The nanobody in this exercise covers a surface formed by two loops and the adjoining helix ends of a DUF3325 domain-containing protein from Acetobacteraceae.

Target sequence: MSAFFLSALLLSVSAYIHTLSQDPAMRPANPIADQFWRGLSYLCLAGWVLIILRGFYDRHWADGLAALLGSFAVNWWFGHRGPKRTWPGISMLFGVVGLGLATYSFLYE

Starting nanobody: QVQLVESGGGLVQPGRSLRLSCAASGYDISYALMAWYRQAPGKQRELVASILSDDTTAYADSVKGRFTISRDNGKNTVYLQMNSLKPEDTAVYYCNVKLKGYWGQGTQVTVSS

Modelled complex:
């Protein structure tokens, strides 16, 4: 699986999970972690948009479409698994790895 | 068809307790983010308590230490135990599957001397 596609999926899930932070049960207790998660999630959303646009305009349009559809599919799958207190940590992990893979894809793919 | 049916509301004196129940049908609450909301007359609906699929809970500051949310997956039912009730707790209480937008009809809780 290419870094382009994997980064799109990870950034999408990371940003999706952060939309659940409206509920206090889904927020980290540490205020510094909460602020970090918010900042990271904005970067993940921006990175996801850039990766999708790159798929449509700098790669074959089918790559952009596949990344977009894959992003919705993995978010749908996560939505059906039930939110847990571990999800903020997963969001942060996926966000960091996703941003790294997006950077790699942008530089070398 | 998903249905959420709240029960257990009523008129009580301050300092007393009530236990609200929310029986779900057509939807398995085991994997859901369940919540209780309340709406007093002339005010906006506010979150009272929520419970994740792993039983992690959160509460509004105004009810912490007095209210307890719990879940019985075997009965597909969510509970709200309300202790030390105050007149400010008077509202219609709604059960909600938060991510899916399913709502119950509400049950009236009135705390008055």
């Amino acid at each position: 699986m290419s870094a382009f596609f994997l980064s799109a999926l990870l950034l999408s899930v990371s940003a999706y999970i952060h939309t659940l932070s409206q509920d206090p049960a889904m927020r980290p207790a540490n205020p510094i972690a909460d602020q970090f998660w918010r900042g990271l999630s904005y970067l993940c959303l921006a990175g996801w948009v850039l990766i999708i646009l790159r798929g449509f305009y700098d790669r074959h349009w089918a790559d952009g479409l596949a990344a977009l559809l894959g992003s919705f599919a993995v978010n749908w799958w996560f939505g059906h698994r039930g939110p847990k207190r571990t999800w903020p940590g997963i969001s942060m992990l996926f966000g960091v790895v996703g941003l790294g893979l997006a950077t790699y894809s942008f530089l070398y793919e | 068809q998903v249905q959420l049916v709240e029960s257990g509301g009523g008129l009580v004196q301050p300092g007393r307790s009530l236990r609200l129940s929310c029986a779900a049908s057509g939807y398995d609450i085991s994997y859901a983010l369940m919540a209780w909301y309340r709406q007093a007359p002339g005010k906006q609906r506010e979150l009272v308590a929520s419970i994740l699929s792993d039983d992690t809970t959160a509460y509004a500051d105004s009810v912490k230490g007095r209210f307890t949310i719990s879940r019985d997956n075997g009965k597909n039912t969510v509970y709200l135990q309300m202790n030390s009730l105050k007149p400010e707790d008077t509202a219609v209480y709604y059960c909600n599957v938060k991510l899916k937008g399913y709502w119950g009809q509400g049950t009236q809780v009135t705390v008055s001397s």

Every structure and outcome here is computed, with effects judged by comparing predicted interfaces, and nothing is measured. Nanobody numbering is sequential. Each mutant is built on and compared with the parent, the best design so far.

One target segment runs from L20 through D23, P24, A25 and M26, and the other from R81 through G82, P83, K84 and R85. The nanobody meets them with CDR1, CDR2, CDR3 and framework residue L47.

Do L33V and T57A weaken or strengthen predicted binding? They weaken it. In CDR1, L33 rests against target D23 and P83, while T57 in CDR2 only grazes target A25. The mutant has no reliable pose. Valine may be too short to span both target loops, though the two mutations are not separated here.

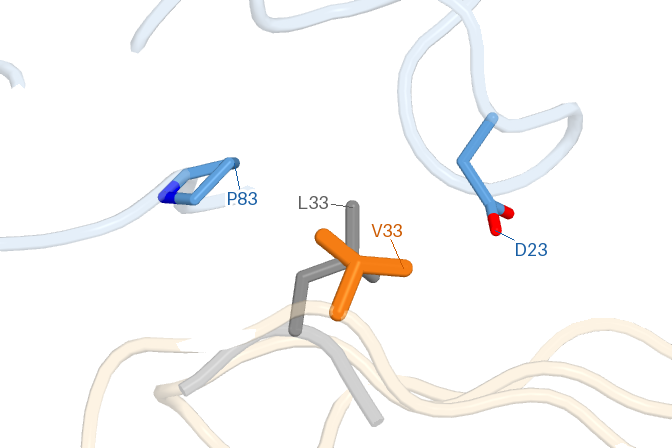
L33V beside target D23 and P83, with the old side chain gray, the new one orange and target residues blue. These views use one predicted model apiece and draw its polar contacts as dashes; the text counts only contacts that most of the models share.

Are Y31R and L52F harmful or helpful in the prediction? Harmful, apparently. Y31 in CDR1 skims target R81 to P83, and L52 in CDR2 nestles among target A25, M26, K84 and R85. No convincing complex emerges. Arginine could be repelled by target R81, or a rigid phenyl ring could crowd the space leucine fills.

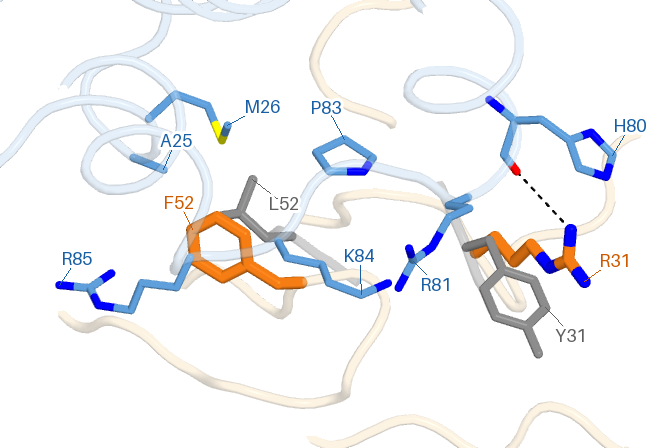
Y31R and L52F near target A25, M26, R81 and P83 to R85.

Would you expect Y31T and L33I to loosen the modelled hold on the target? No, they tighten it. T31 settles against target R81, which tyrosine only brushed, and I33 keeps both of leucine's contacts. Nanobody S53 now leans on target P83, while L99 leaves it. The compact, branched side chains may seat CDR1 more closely, but the credit is shared. This mutant becomes the parent.

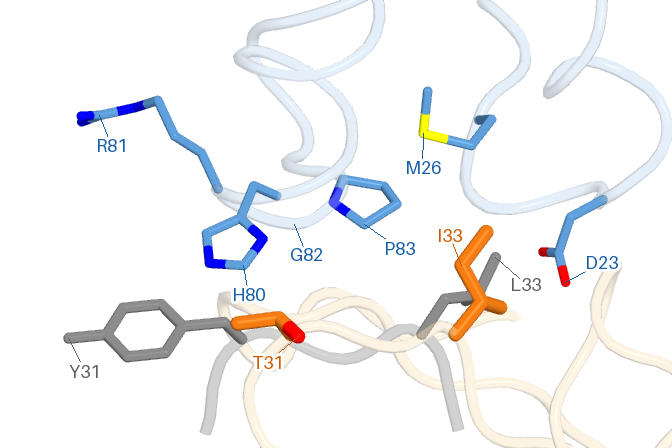
Y31T and L33I with target D23, M26 and H80 to P83.

Give a verdict on T31H and S53L: tighter, looser or the same predicted binding? Much looser. Besides replacing the threonine against target R81, this removes a CDR2 serine that lies against target G82 and P83 and hydrogen-bonds to their backbone. The pose becomes uncertain. Leucine has no hydroxyl and needs more room, a plausible cause, though histidine may contribute.

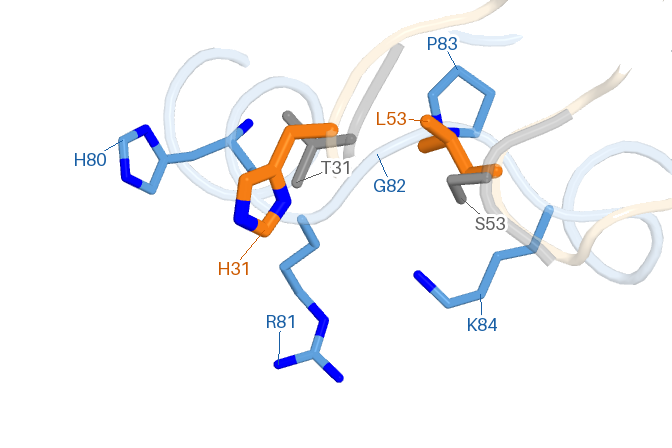
T31H and S53L laid onto the parent's pose, near target H80 to K84.

Is predicted binding stronger or weaker with T31Y and S53T? Far weaker, with no dependable pose. Tyrosine at 31 was compatible with a pose in the starting design, so suspicion falls on T53. Threonine keeps the hydroxyl, but its extra methyl may not fit against target G82 and P83.

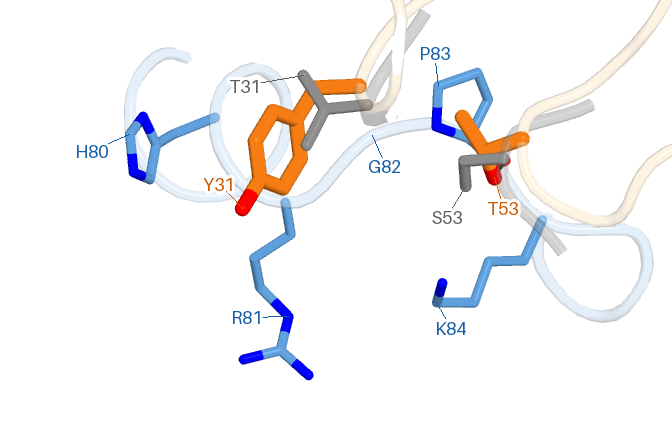
T31Y and S53T beside target H80 to K84.

Do T31D and K98R help or harm the modelled interface? They appear to harm it. In CDR3, R98 preserves lysine's salt bridge to target D23. D31 touches target G82 instead of R81, forming no salt bridge despite the nearby positive charge, and nanobody S53 loses its packing against target P83. The cost may lie in this looser fit around the loop.

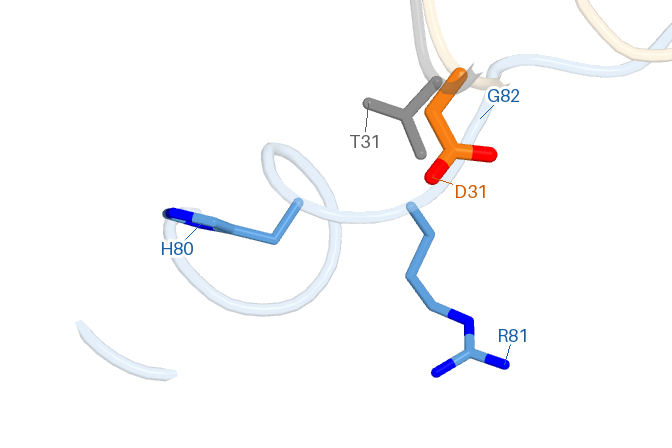
T31D beside target H80, R81 and G82.

Should T31S and T56Q loosen the predicted grip? Yes, considerably. The parent's T31 touches target R81, and T56 in CDR2 touches target R85. The mutant cannot be placed with confidence. Losing threonine's branched shape may weaken either contact, but the contacts do not explain so large a drop.

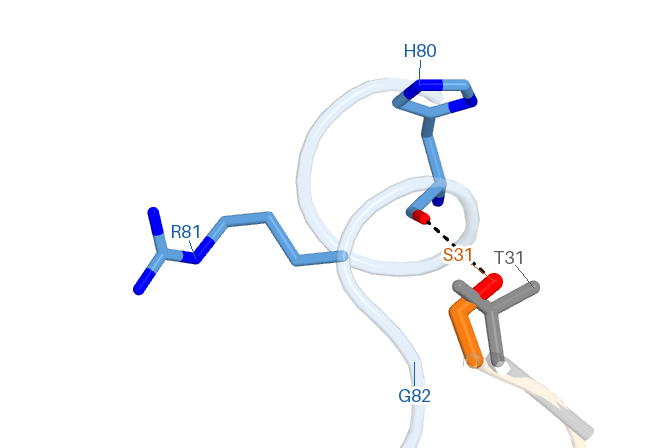
T31S near target H80, R81 and G82.

Tighter, looser or the same: what is predicted for I33M and S50T? About the same. M33 still reaches target D23 and P83. In CDR2, T50 keeps serine's hydrogen bond to target D23 and adds packing there and on A25. Nanobody L52 and L99 gain contact with target P83, while T31, L47 and S53 each lose a packing contact. The changes seem to cancel, and the parent stays.

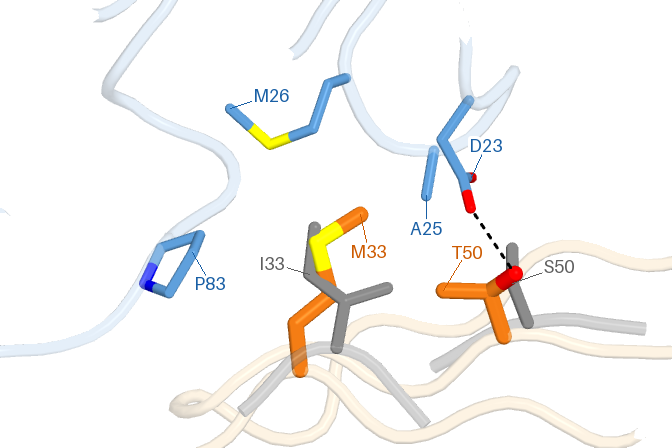
I33M and S50T among target D23, A25, M26 and P83.

Do L52T and A58L strengthen or weaken computed binding? They weaken it sharply, leaving no credible pose. In CDR2, L52 covers target A25, M26 and K84, and A58 sits against target P24 and A25. Threonine probably gives up hydrophobic coverage, while leucine may overfill a space suited to a methyl group.

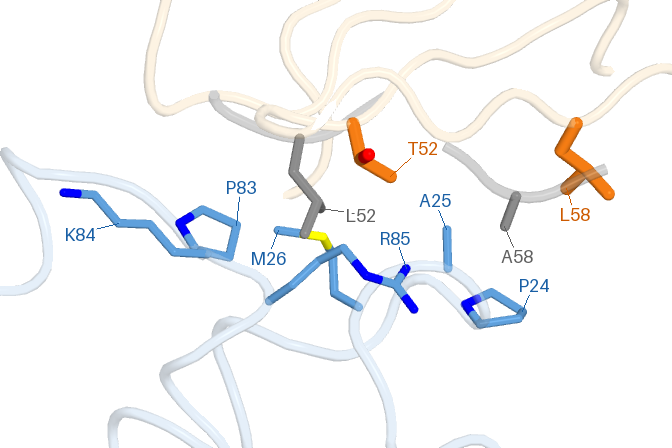
L52T and A58L with target P24 to M26 and P83 to R85.

Are S53R and L99F predicted to be helpful or harmful? Very harmful, it seems. The parent's S53 hugs the target backbone at G82 and P83, and L99 in CDR3 rests on target L20. The complex loses its defined pose. A long, positive arginine looks ill suited to a close fit between target R81 and K84, although phenylalanine's part is unknown.

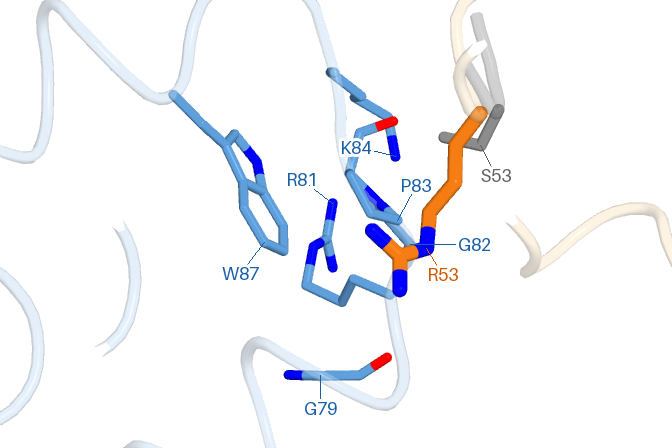
S53R laid onto the parent's pose, near target R81 to K84 and W87.

Would I33V and T57A slacken the modelled hold? Yes, greatly. I33 links target D23 and P83, whereas T57 hardly reaches target A25. As when this pair was introduced into the starting design, no trustworthy pose results. Valine is one carbon shorter than isoleucine, again suggesting that position 33 needs reach.

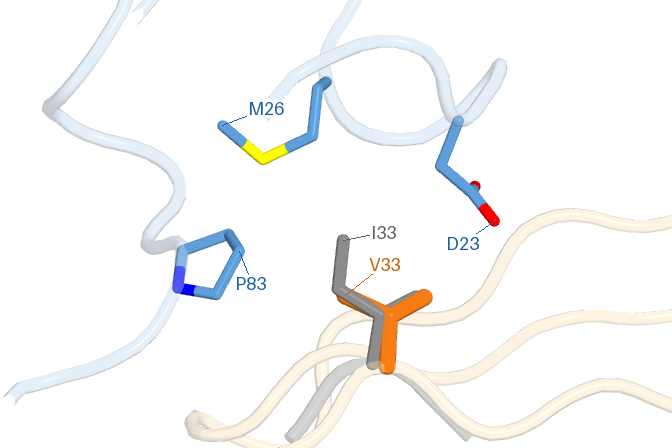
I33V beside target D23, M26 and P83.

What is the verdict on T56Y and T57A for predicted binding? Tighter. Y56 keeps threonine's contact with target R85 and extends to A25, while nanobody L52 regains contact with target R85. An aromatic ring offers a broad face for an arginine to lie against. A57 makes no lasting contact, so tyrosine is the likelier contributor. Alanine's acceptance here also points toward V33 in the earlier pairings. Both mutations pass into the new parent.

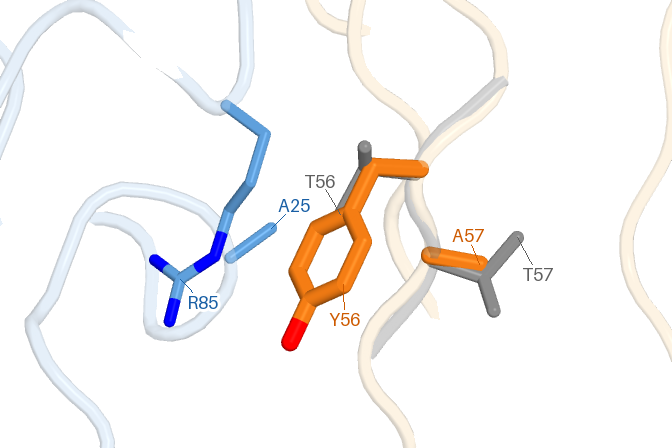
T56Y and T57A with target A25 and R85.

Do D54E and A57G weaken or strengthen the modelled binding? They weaken it greatly, and the pose is no longer reliable. D54 in CDR2 lies against target K84 and hydrogen-bonds to the backbone of R85. Glutamate keeps the charge but may overshoot that bond. A57 has no stable contact to lose, yet glycine could make CDR2 too flexible.

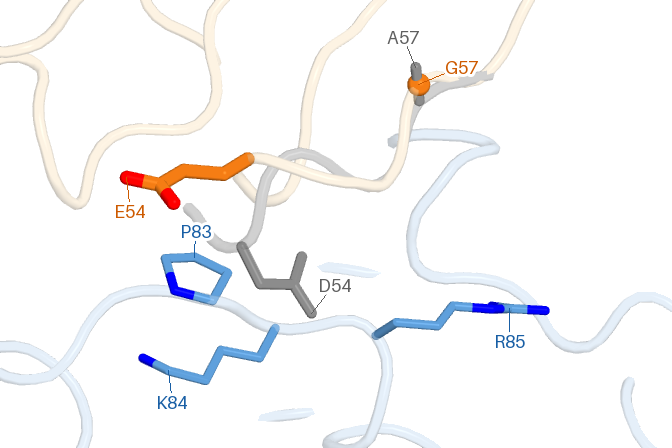
D54E and A57G laid onto the parent's pose, near target P83, K84 and R85.

Is S53Y alone harmful or helpful to the predicted complex? Severely harmful, apparently, with no well-defined pose remaining. This mutant isolates position 53. Tyrosine has a hydroxyl too, but carries it at the end of a large ring, so serine's small size probably lets it bond with the target backbone at G82 and P83.

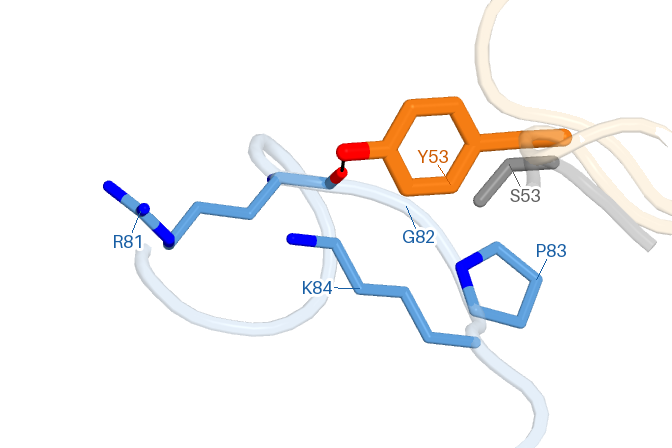
S53Y beside target R81 to K84.

Would you expect K98S to loosen the predicted hold? No, it tightens it. Lysine's salt bridge to target D23 gives way to a serine hydrogen bond. Meanwhile nanobody D54 gains a salt bridge to target R85, and L99 reaches target Q22. A short polar residue may let the surfaces settle together better than lysine or arginine does. The mutant becomes the parent.

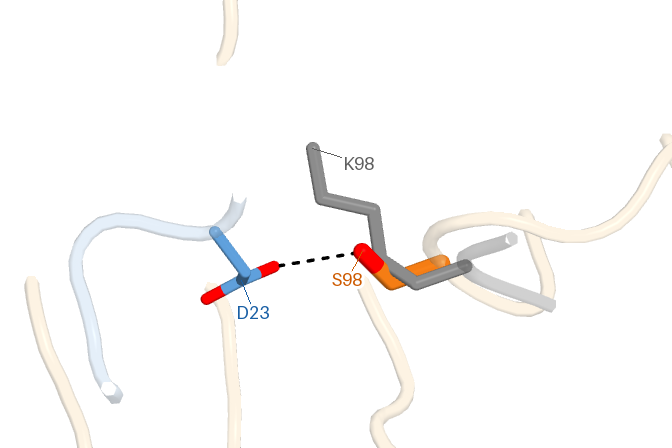
K98S beside target D23.

Give a verdict on S53E and D54R in the prediction. Much looser. E53 abandons target G82 and P83 for R85, forming a salt bridge and a hydrogen bond to its backbone. R54 loses all of aspartate's contacts, plausibly repelled by target K84 and R85. Nanobody D55 also pairs with target R85, but T31 leaves target R81 and L52 leaves target A25. The new charge pairs do not seem to repay the lost fit.

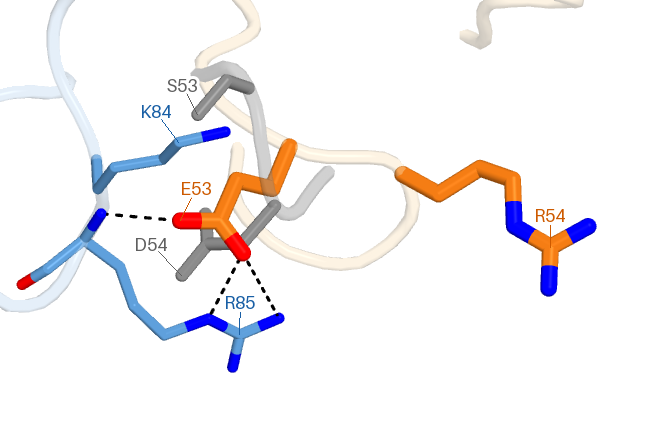
S53E and D54R near target K84 and R85, with the parent laid onto the mutant's pose.

The best design overall carries Y31T, L33I, T56Y, T57A and K98S. Its interface is confidently modelled, and its predicted binding is far better than the starting design's.

Final nanobody: QVQLVESGGGLVQPGRSLRLSCAASGYDISTAIMAWYRQAPGKQRELVASILSDDYAAYADSVKGRFTISRDNGKNTVYLQMNSLKPEDTAVYYCNVSLKGYWGQGTQVTVSS

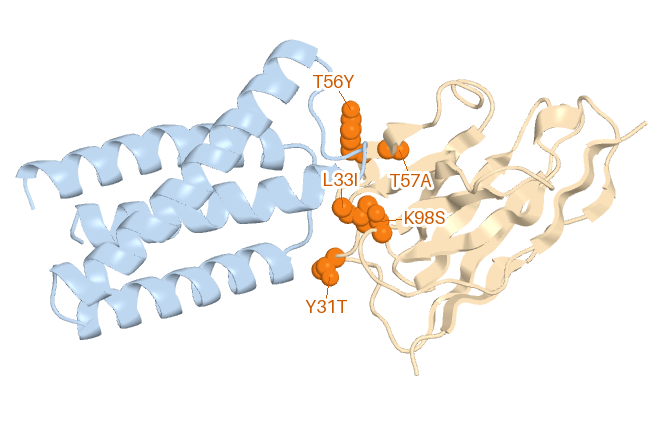
The final complex, with the target pale blue, the nanobody pale orange and side chains that differ from the start as orange spheres.

Against this target, the predictions favor a close fit across both loops. On one side, nanobody S53 bonds to the target backbone at G82 and P83, D54 engages target K84 and R85, Y56 lies against target R85, and a compact T31 meets target R81. On the other, small hydroxyl residues at nanobody positions 50 and 98 hydrogen-bond to target D23, while L47 and A58 cover target P24 and L99 touches target L20 and Q22. Hydrophobic residues bridge the loops, with leucine at 52 and isoleucine or perhaps methionine at 33.

The predictions argue most clearly against enlarging S53. With less certainty, since these mutations came in pairs, they also disfavor valine at 33, replacing L52 or D54, bulk at 58, and positive charge facing the target's basic loop. A salt bridge appears worthwhile only when it suits the surrounding fit.